The target is Enhancer of rudimentary homolog.

Target sequence: MSHTILLVQPTKRPEGRTYTDYESVNGCMEGVCKLYEEHWKRMNPNSPSITYNISQLCDFIDDVADLSCFVYQADTQTYQPYNKDWIKEKIDMLLC

Starting minibinder sequence: NKEKKIKKKVKKEAEKLIKKVEKAKSNEEKIKLIKEYIEKEKKIEGDIGKPLATLLQQALEFGKQWGYRLIDKLFIIMVKHFMKNL

The predicted pose of the binder on its target:
Amino acid sequence: MSHTILLVQPTKRPEGRTYTDYESVNGCMEGVCKLYEEHWKRMNPNSPSITYNISQLCDFIDDVADLSCFVYQADTQTYQPYNKDWIKEKIDMLLC
Amino acid sequence: NKEKKIKKKVKKEAEKLIKKVEKAKSNEEKIKLIKEYIEKEKKIEGDIGKPLATLLQQALEFGKQWGYRLIDKLFIIMVKHFMKNL
């Protein structure tokens, strides 16, 4: 399991920046999915349930101003940075 | 035995650094504290000091991309994980 730090800037405003950490890459990807779920619930407050639509999730990720993560590499004891495209790929693998 | 003592010292010094960074009034002071600690950790013998110095340098490099906004949060996250697995 690789410690993973998620960097999120939801809009162009730098005040919205934050770091959140997870115990694994999959935990981090689930965290990104939860960001989308929270967004969707705000847009659809009367809907009783959410179904994942990978296309809508990818559109959400593309619209986030900055999204990347840093994955700990035990062999080098350093973090490797990954971008939105990598994150989308990992989420697709997790959901499919 | 010797490695165990070094790990305890590194852990104690990292905890002190976190407290100093949390108390610092500006990002410039936080960065100075981190940089000073990097140089100190490079002098620690063995496999523990060099990885910690590298990790702290990464925190500075990643933080620079955002103009050091939340450098304390990023630093603390990375260092706490290092200490947990030390």

None of these binders has been made or assayed, so every structure and outcome is a computed prediction.

As a result of the binder mutations Q58E, F62L and K73L, predicted affinity decreases sharply. In the starting design, our first template, Q58 on helix 3 hydrogen-bonds to the backbone of target Y79, F62 lies against target F70 and Y79, and K73 on helix 4 hydrogen-bonds to target T18. The variant cannot be placed reliably on the target, and the blame cannot be divided among its mutations.

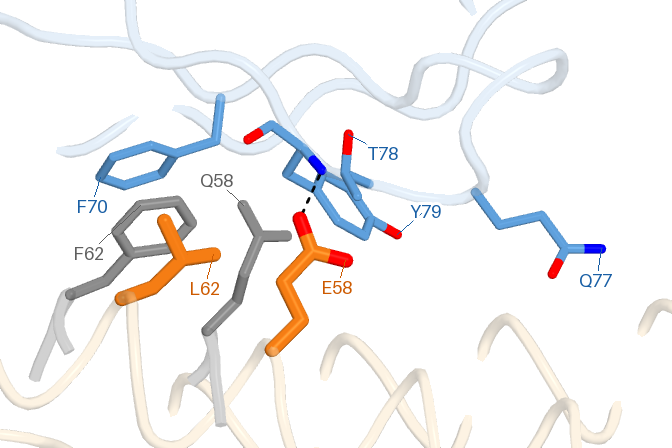
Binder Q58E and F62L, with old side chains in gray, new ones in orange, and target F70, Q77, T78 and Y79 in blue. Throughout, dashed lines are the polar contacts of just the one model drawn; the text counts only contacts that most of the models share.

Provided M78W is present, the binder's hold on the target is expected to loosen greatly. M78, on helix 4, rests against target I5 and Y79. With tryptophan, no dependable binding arrangement emerges, which suggests that a rigid double ring cannot fit where flexible methionine does.

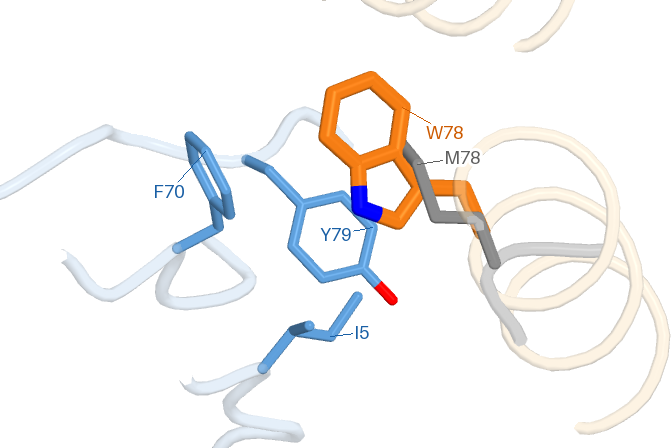
Binder M78W with target I5, F70 and Y79.

Computed for E15N with P51S: weaker binding to the target. Position 15, on helix 1, makes no lasting target contact in either form. On helix 3, serine keeps proline's contact with target Q77 and adds a hydrogen bond to it. New packing appears elsewhere, but binder W66 loses its hydrogen bond to target D66, and binder R69 leaves target R17. A local gain need not improve the whole interface.

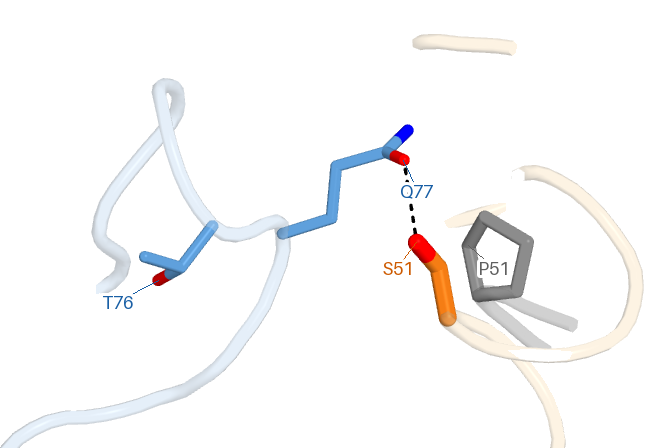
Binder P51S with target T76 and Q77.

In this binder, combining R69A, K73T and L74F reduces predicted binding. Alanine removes a positive loop charge from beside target R17, which should ease repulsion but also ends their contact. T73 trades the hydrogen bond to target T18 for packing against target Y19. F74, on helix 4, keeps target Y19 and reaches target F70, but both it and binder M78 lose target I5. These losses may outweigh any electrostatic relief.

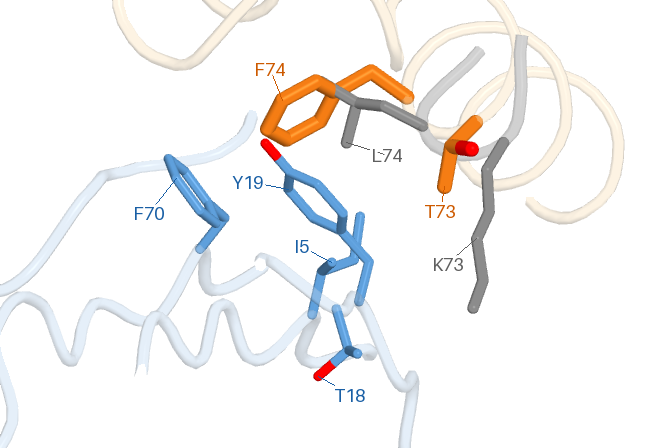
Binder L74F and K73T with target I5, T18, Y19 and F70.

As I read the prediction, F62M is a large loss for binding. Phenylalanine touches target F70 and Y79, whereas methionine keeps only F70, and the hydrogen bond from binder W66 to target D66 also disappears. Both side chains are hydrophobic, so shape probably matters against this aromatic patch.

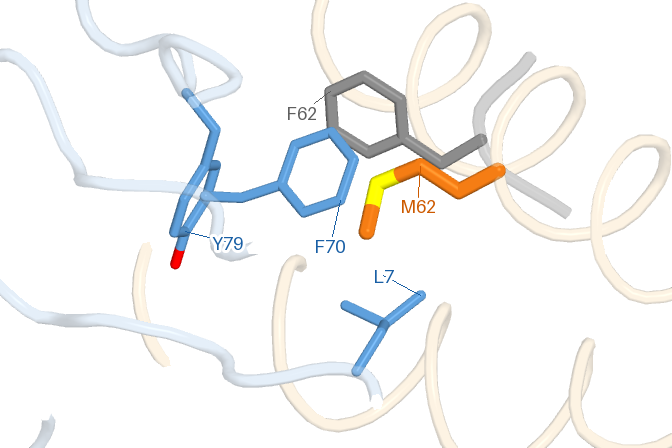
Binder F62M with target L7, F70 and Y79.

If L55F goes ahead, the template is predicted to remain by far the better binder. L55, on helix 3, leans on target Y79, and phenylalanine keeps that contact while reaching target Y72 and Q77. The contacts do not explain the loss, but they show that touching more of the target is no guarantee.

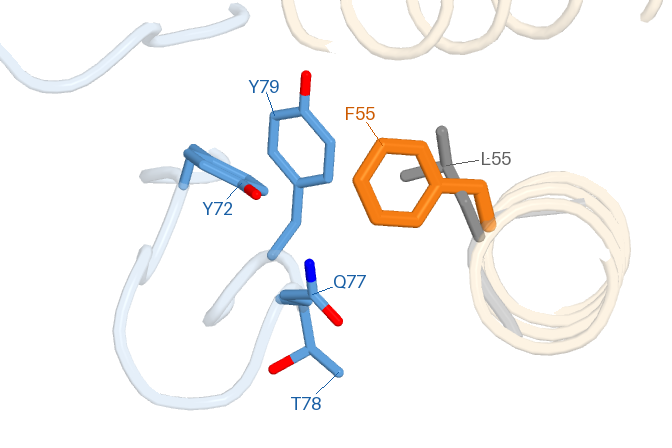
Binder L55F with target Y72, Q77, T78 and Y79.

As a result of E15K, Q58R and W66F, modelled affinity falls steeply. Binder E15 has no steady partner on the target, but Q58 bonds to the backbone of target Y79. W66, at the end of helix 3, nestles against target L7, V8, R17 and Y19, with hydrogen bonds to target R17 and D66. The variant finds no convincing placement, so I suspect the mutations at 58 and 66 without being able to separate them.

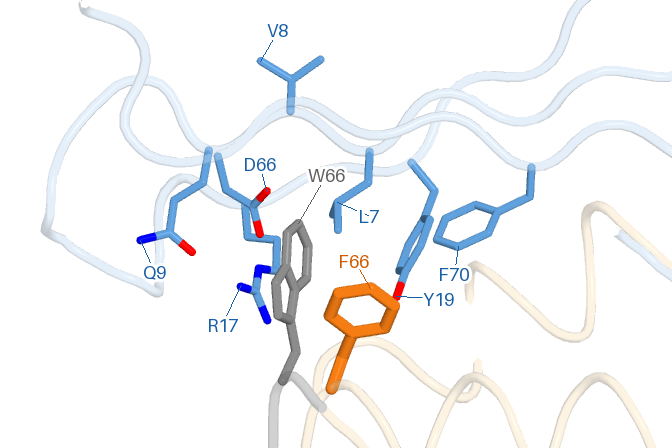
Binder W66F with target L7, V8, R17, Y19 and D66.

With Q58L present, the binder's computed hold loosens drastically. The complex is no longer well defined, and this time position 58 alone is responsible. Leucine is close to glutamine in size but lacks its amide, so the hydrogen bond to the backbone of target Y79 looks like an anchor.

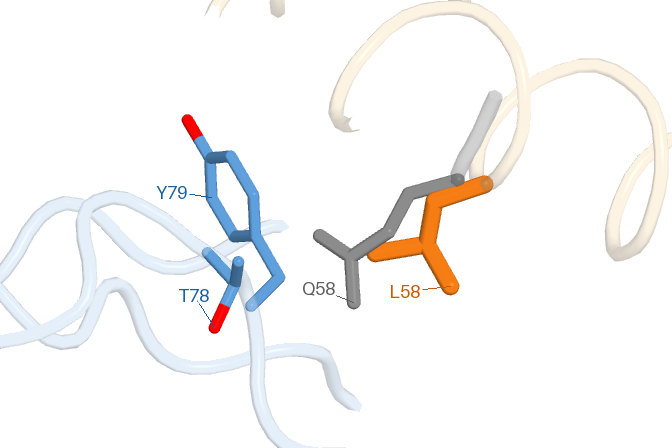
Binder Q58L with target T78 and Y79.

Computed for L74Y: much weaker binding to the target. Leucine sits against target I5 and Y19, while tyrosine retains only Y19. Nearby, binder K73 loses its hydrogen bond to target T18, and binder W66 exchanges packing against target V8 and R17 for target S68. Phenylalanine at 74 also lost I5, suggesting that aromatic rings fit this spot poorly.

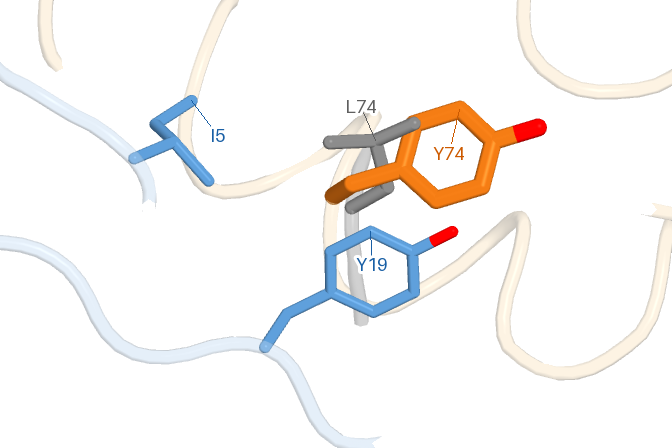
Binder L74Y with target I5 and Y19.

In this binder, W66A boosts predicted binding. Alanine still touches target R17 but gives up tryptophan's other packing and its hydrogen bonds, and binder M78 slips off target I5. Such losses hardly explain a gain. Binder R69 no longer holds its positive charge close to that of target R17, which may help, although losing variants shared that change. This variant becomes the template.

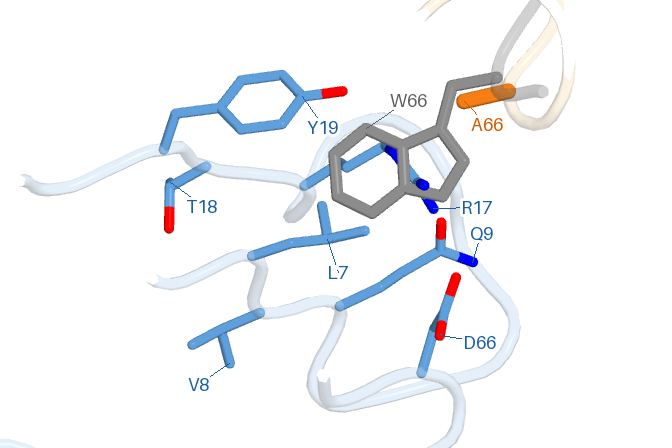
Binder W66A with target L7, V8, R17, Y19 and D66.

The way I see it, F62I with R69P and L70G is a predicted gain for binding. In the current template, F62 touches target F70, Y79 and P81; isoleucine instead meets target Y19 and F70, with a backbone hydrogen bond to target R17. In the loop, P69 stays against target P14 and R17 but loses arginine's bond to the P14 backbone, while G70 only grazes target Y19, where leucine rested. Binder Q65 gains a hydrogen bond to target R17. Rigid proline and flexible glycine may reshape the loop favorably, but the credit belongs to the set, and all three are carried forward.

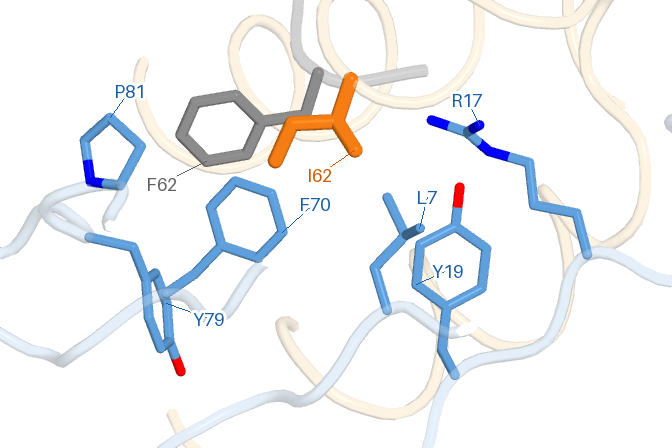
Binder F62I with target R17, Y19, F70, Y79 and P81.

If Q58R, I62L and G63Q go ahead, the template is expected to be much the stronger binder. R58 touches target P81 and loses the backbone bond to target Y79. L62 keeps target F70 but trades target R17 and Y19 for P81. Q63, on helix 3, hydrogen-bonds to target Y19, which glycine scarcely reached, yet binder K73 loses the bond it now makes to that residue's backbone. Binder Q65 and A66 also leave target R17, so the new bond seems poor compensation.

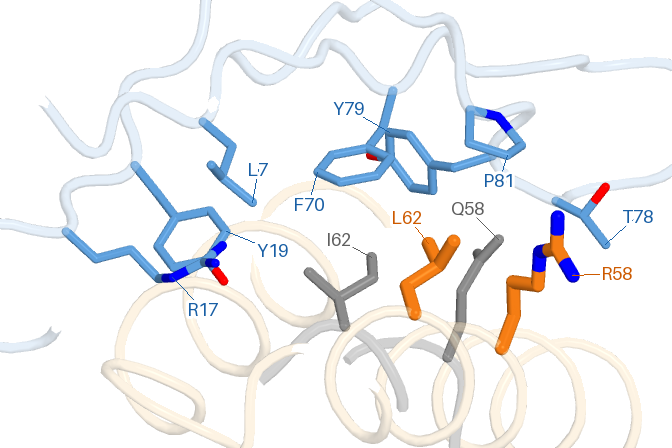
Binder I62L and Q58R with target R17, Y19, F70, Y79 and P81.

As a result of M78R and H81W, computed affinity drops heavily. R78 keeps target Y79 but loses target I5, plausibly because a charge is ill suited to that hydrophobic surface. On helix 4, W81 still meets target H3 and Y72 but lacks the hydrogen bond that histidine makes to target Y79 in this template. Either mutation could be responsible.

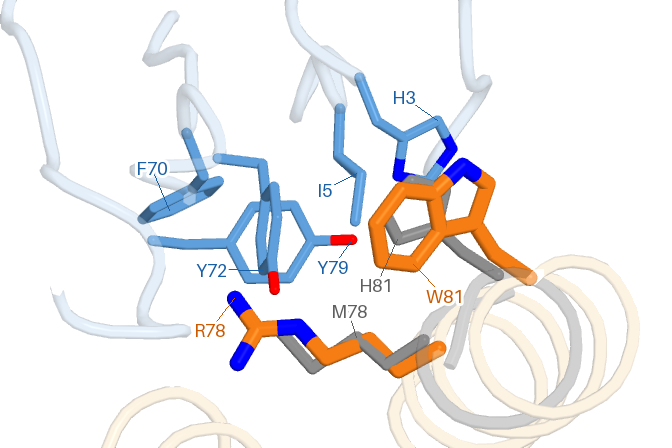
Binder H81W and M78R with target H3, I5, Y72 and Y79.

Provided I62V and L74M are present, the binder's grip is predicted to slacken greatly. The shorter valine keeps target F70 but loses target Y19 and R17. M74 stays on target Y19 while swapping target I5 for F70, and binder K73 lets go of Y19. Both mutations look conservative, yet together they appear to upset a close fit.

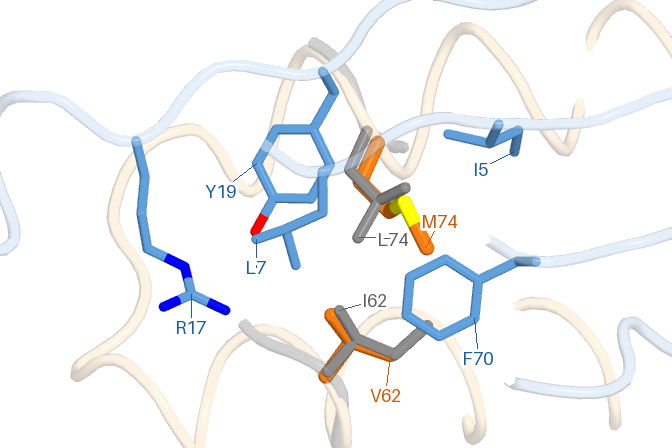
Binder I62V and L74M with target I5, R17, Y19 and F70.

Computed for P51K, L74N and H81M: far weaker binding to the target. In the template, P51 touches target Q77, L74 covers target I5 and Y19, and H81 engages target H3, Y72 and Y79. The variant yields no trustworthy complex. Polar asparagine on a hydrophobic patch is a plausible cause, though it is never tried alone.

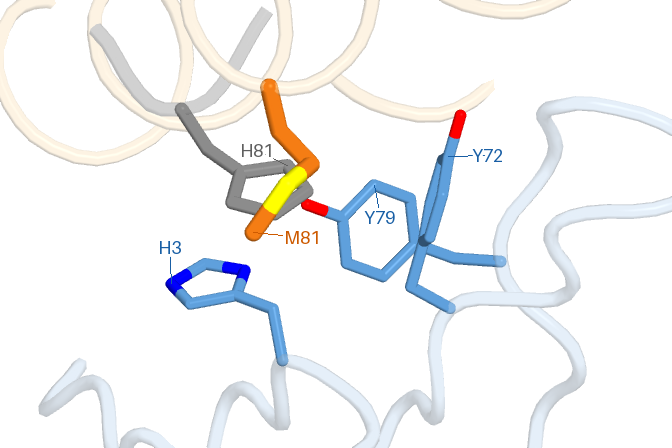
Binder H81M with target H3, Y72 and Y79.

In this binder, L55Q together with A66Y boosts modelled binding. Q55 preserves leucine's contact with target Y79 and adds a hydrogen bond to the backbone of target Q77. Where alanine only touched target R17, Y66 makes a backbone hydrogen bond to it, lies against target L7 and F70, and hydrogen-bonds to target S68. Binder I62, Q65 and P69 lose their contacts with R17. Both new side chains combine packing with hydrogen bonding, which may explain the gain, and both are kept.

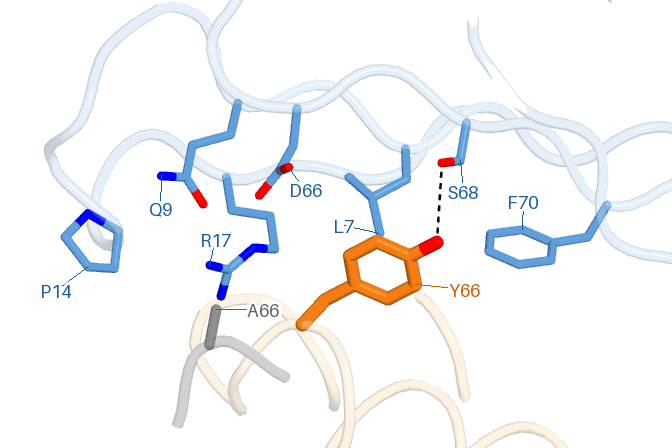
Binder A66Y with target L7, R17, S68 and F70.

This last variant is the best overall and is predicted to bind far better than the starting design, from which it differs by L55Q, F62I, W66Y, R69P and L70G.

Final sequence: NKEKKIKKKVKKEAEKLIKKVEKAKSNEEKIKLIKEYIEKEKKIEGDIGKPLATQLQQALEIGKQYGYPGIDKLFIIMVKHFMKNL

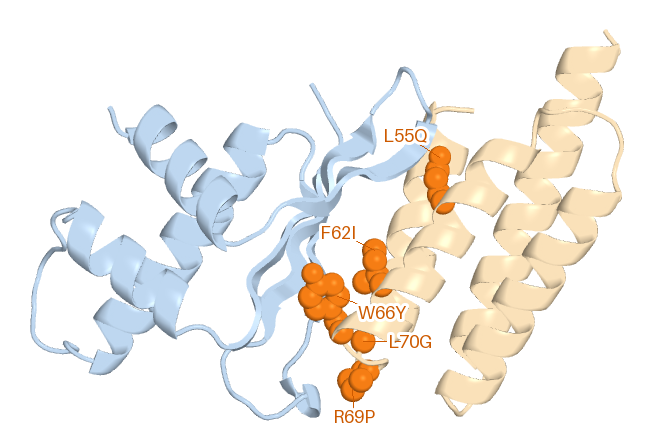
The final complex, with the target in pale blue, the binder in pale orange, and side chains that differ from the start as orange spheres.

The predictions favor a binder whose helices 3 and 4 cover target I5, L7, Y19, F70 and Y79 with well-fitted side chains and hydrogen-bond to the nearby target backbone. On helix 3, glutamine at 58 has the strongest support, since every variant replacing it fares far worse. Glutamine at 55, isoleucine at 62 and tyrosine at 66 are also favored, as are proline and glycine at loop positions 69 and 70, though each wins only in combination.

On helix 4, the predictions favor the original residues: leucine at 74 and methionine at 78 as nonaromatic hydrophobic partners for target I5, lysine at 73 against target Y19, and histidine at 81 beside target H3 and Y72. Binder I77, never varied, spans target I5, Y19, T20 and D21, while P51, back on helix 3, rests on target Q77.

The single mutations argue against phenylalanine at 55, leucine at 58, methionine at 62, tyrosine at 74 and tryptophan at 78, and even alanine outdoes tryptophan at 66. Less certainly, the combined ones argue against charge at 58 or 78 and a small polar residue at 74. Throughout, side-chain fit and well-placed hydrogen bonds seem to matter more than added bulk.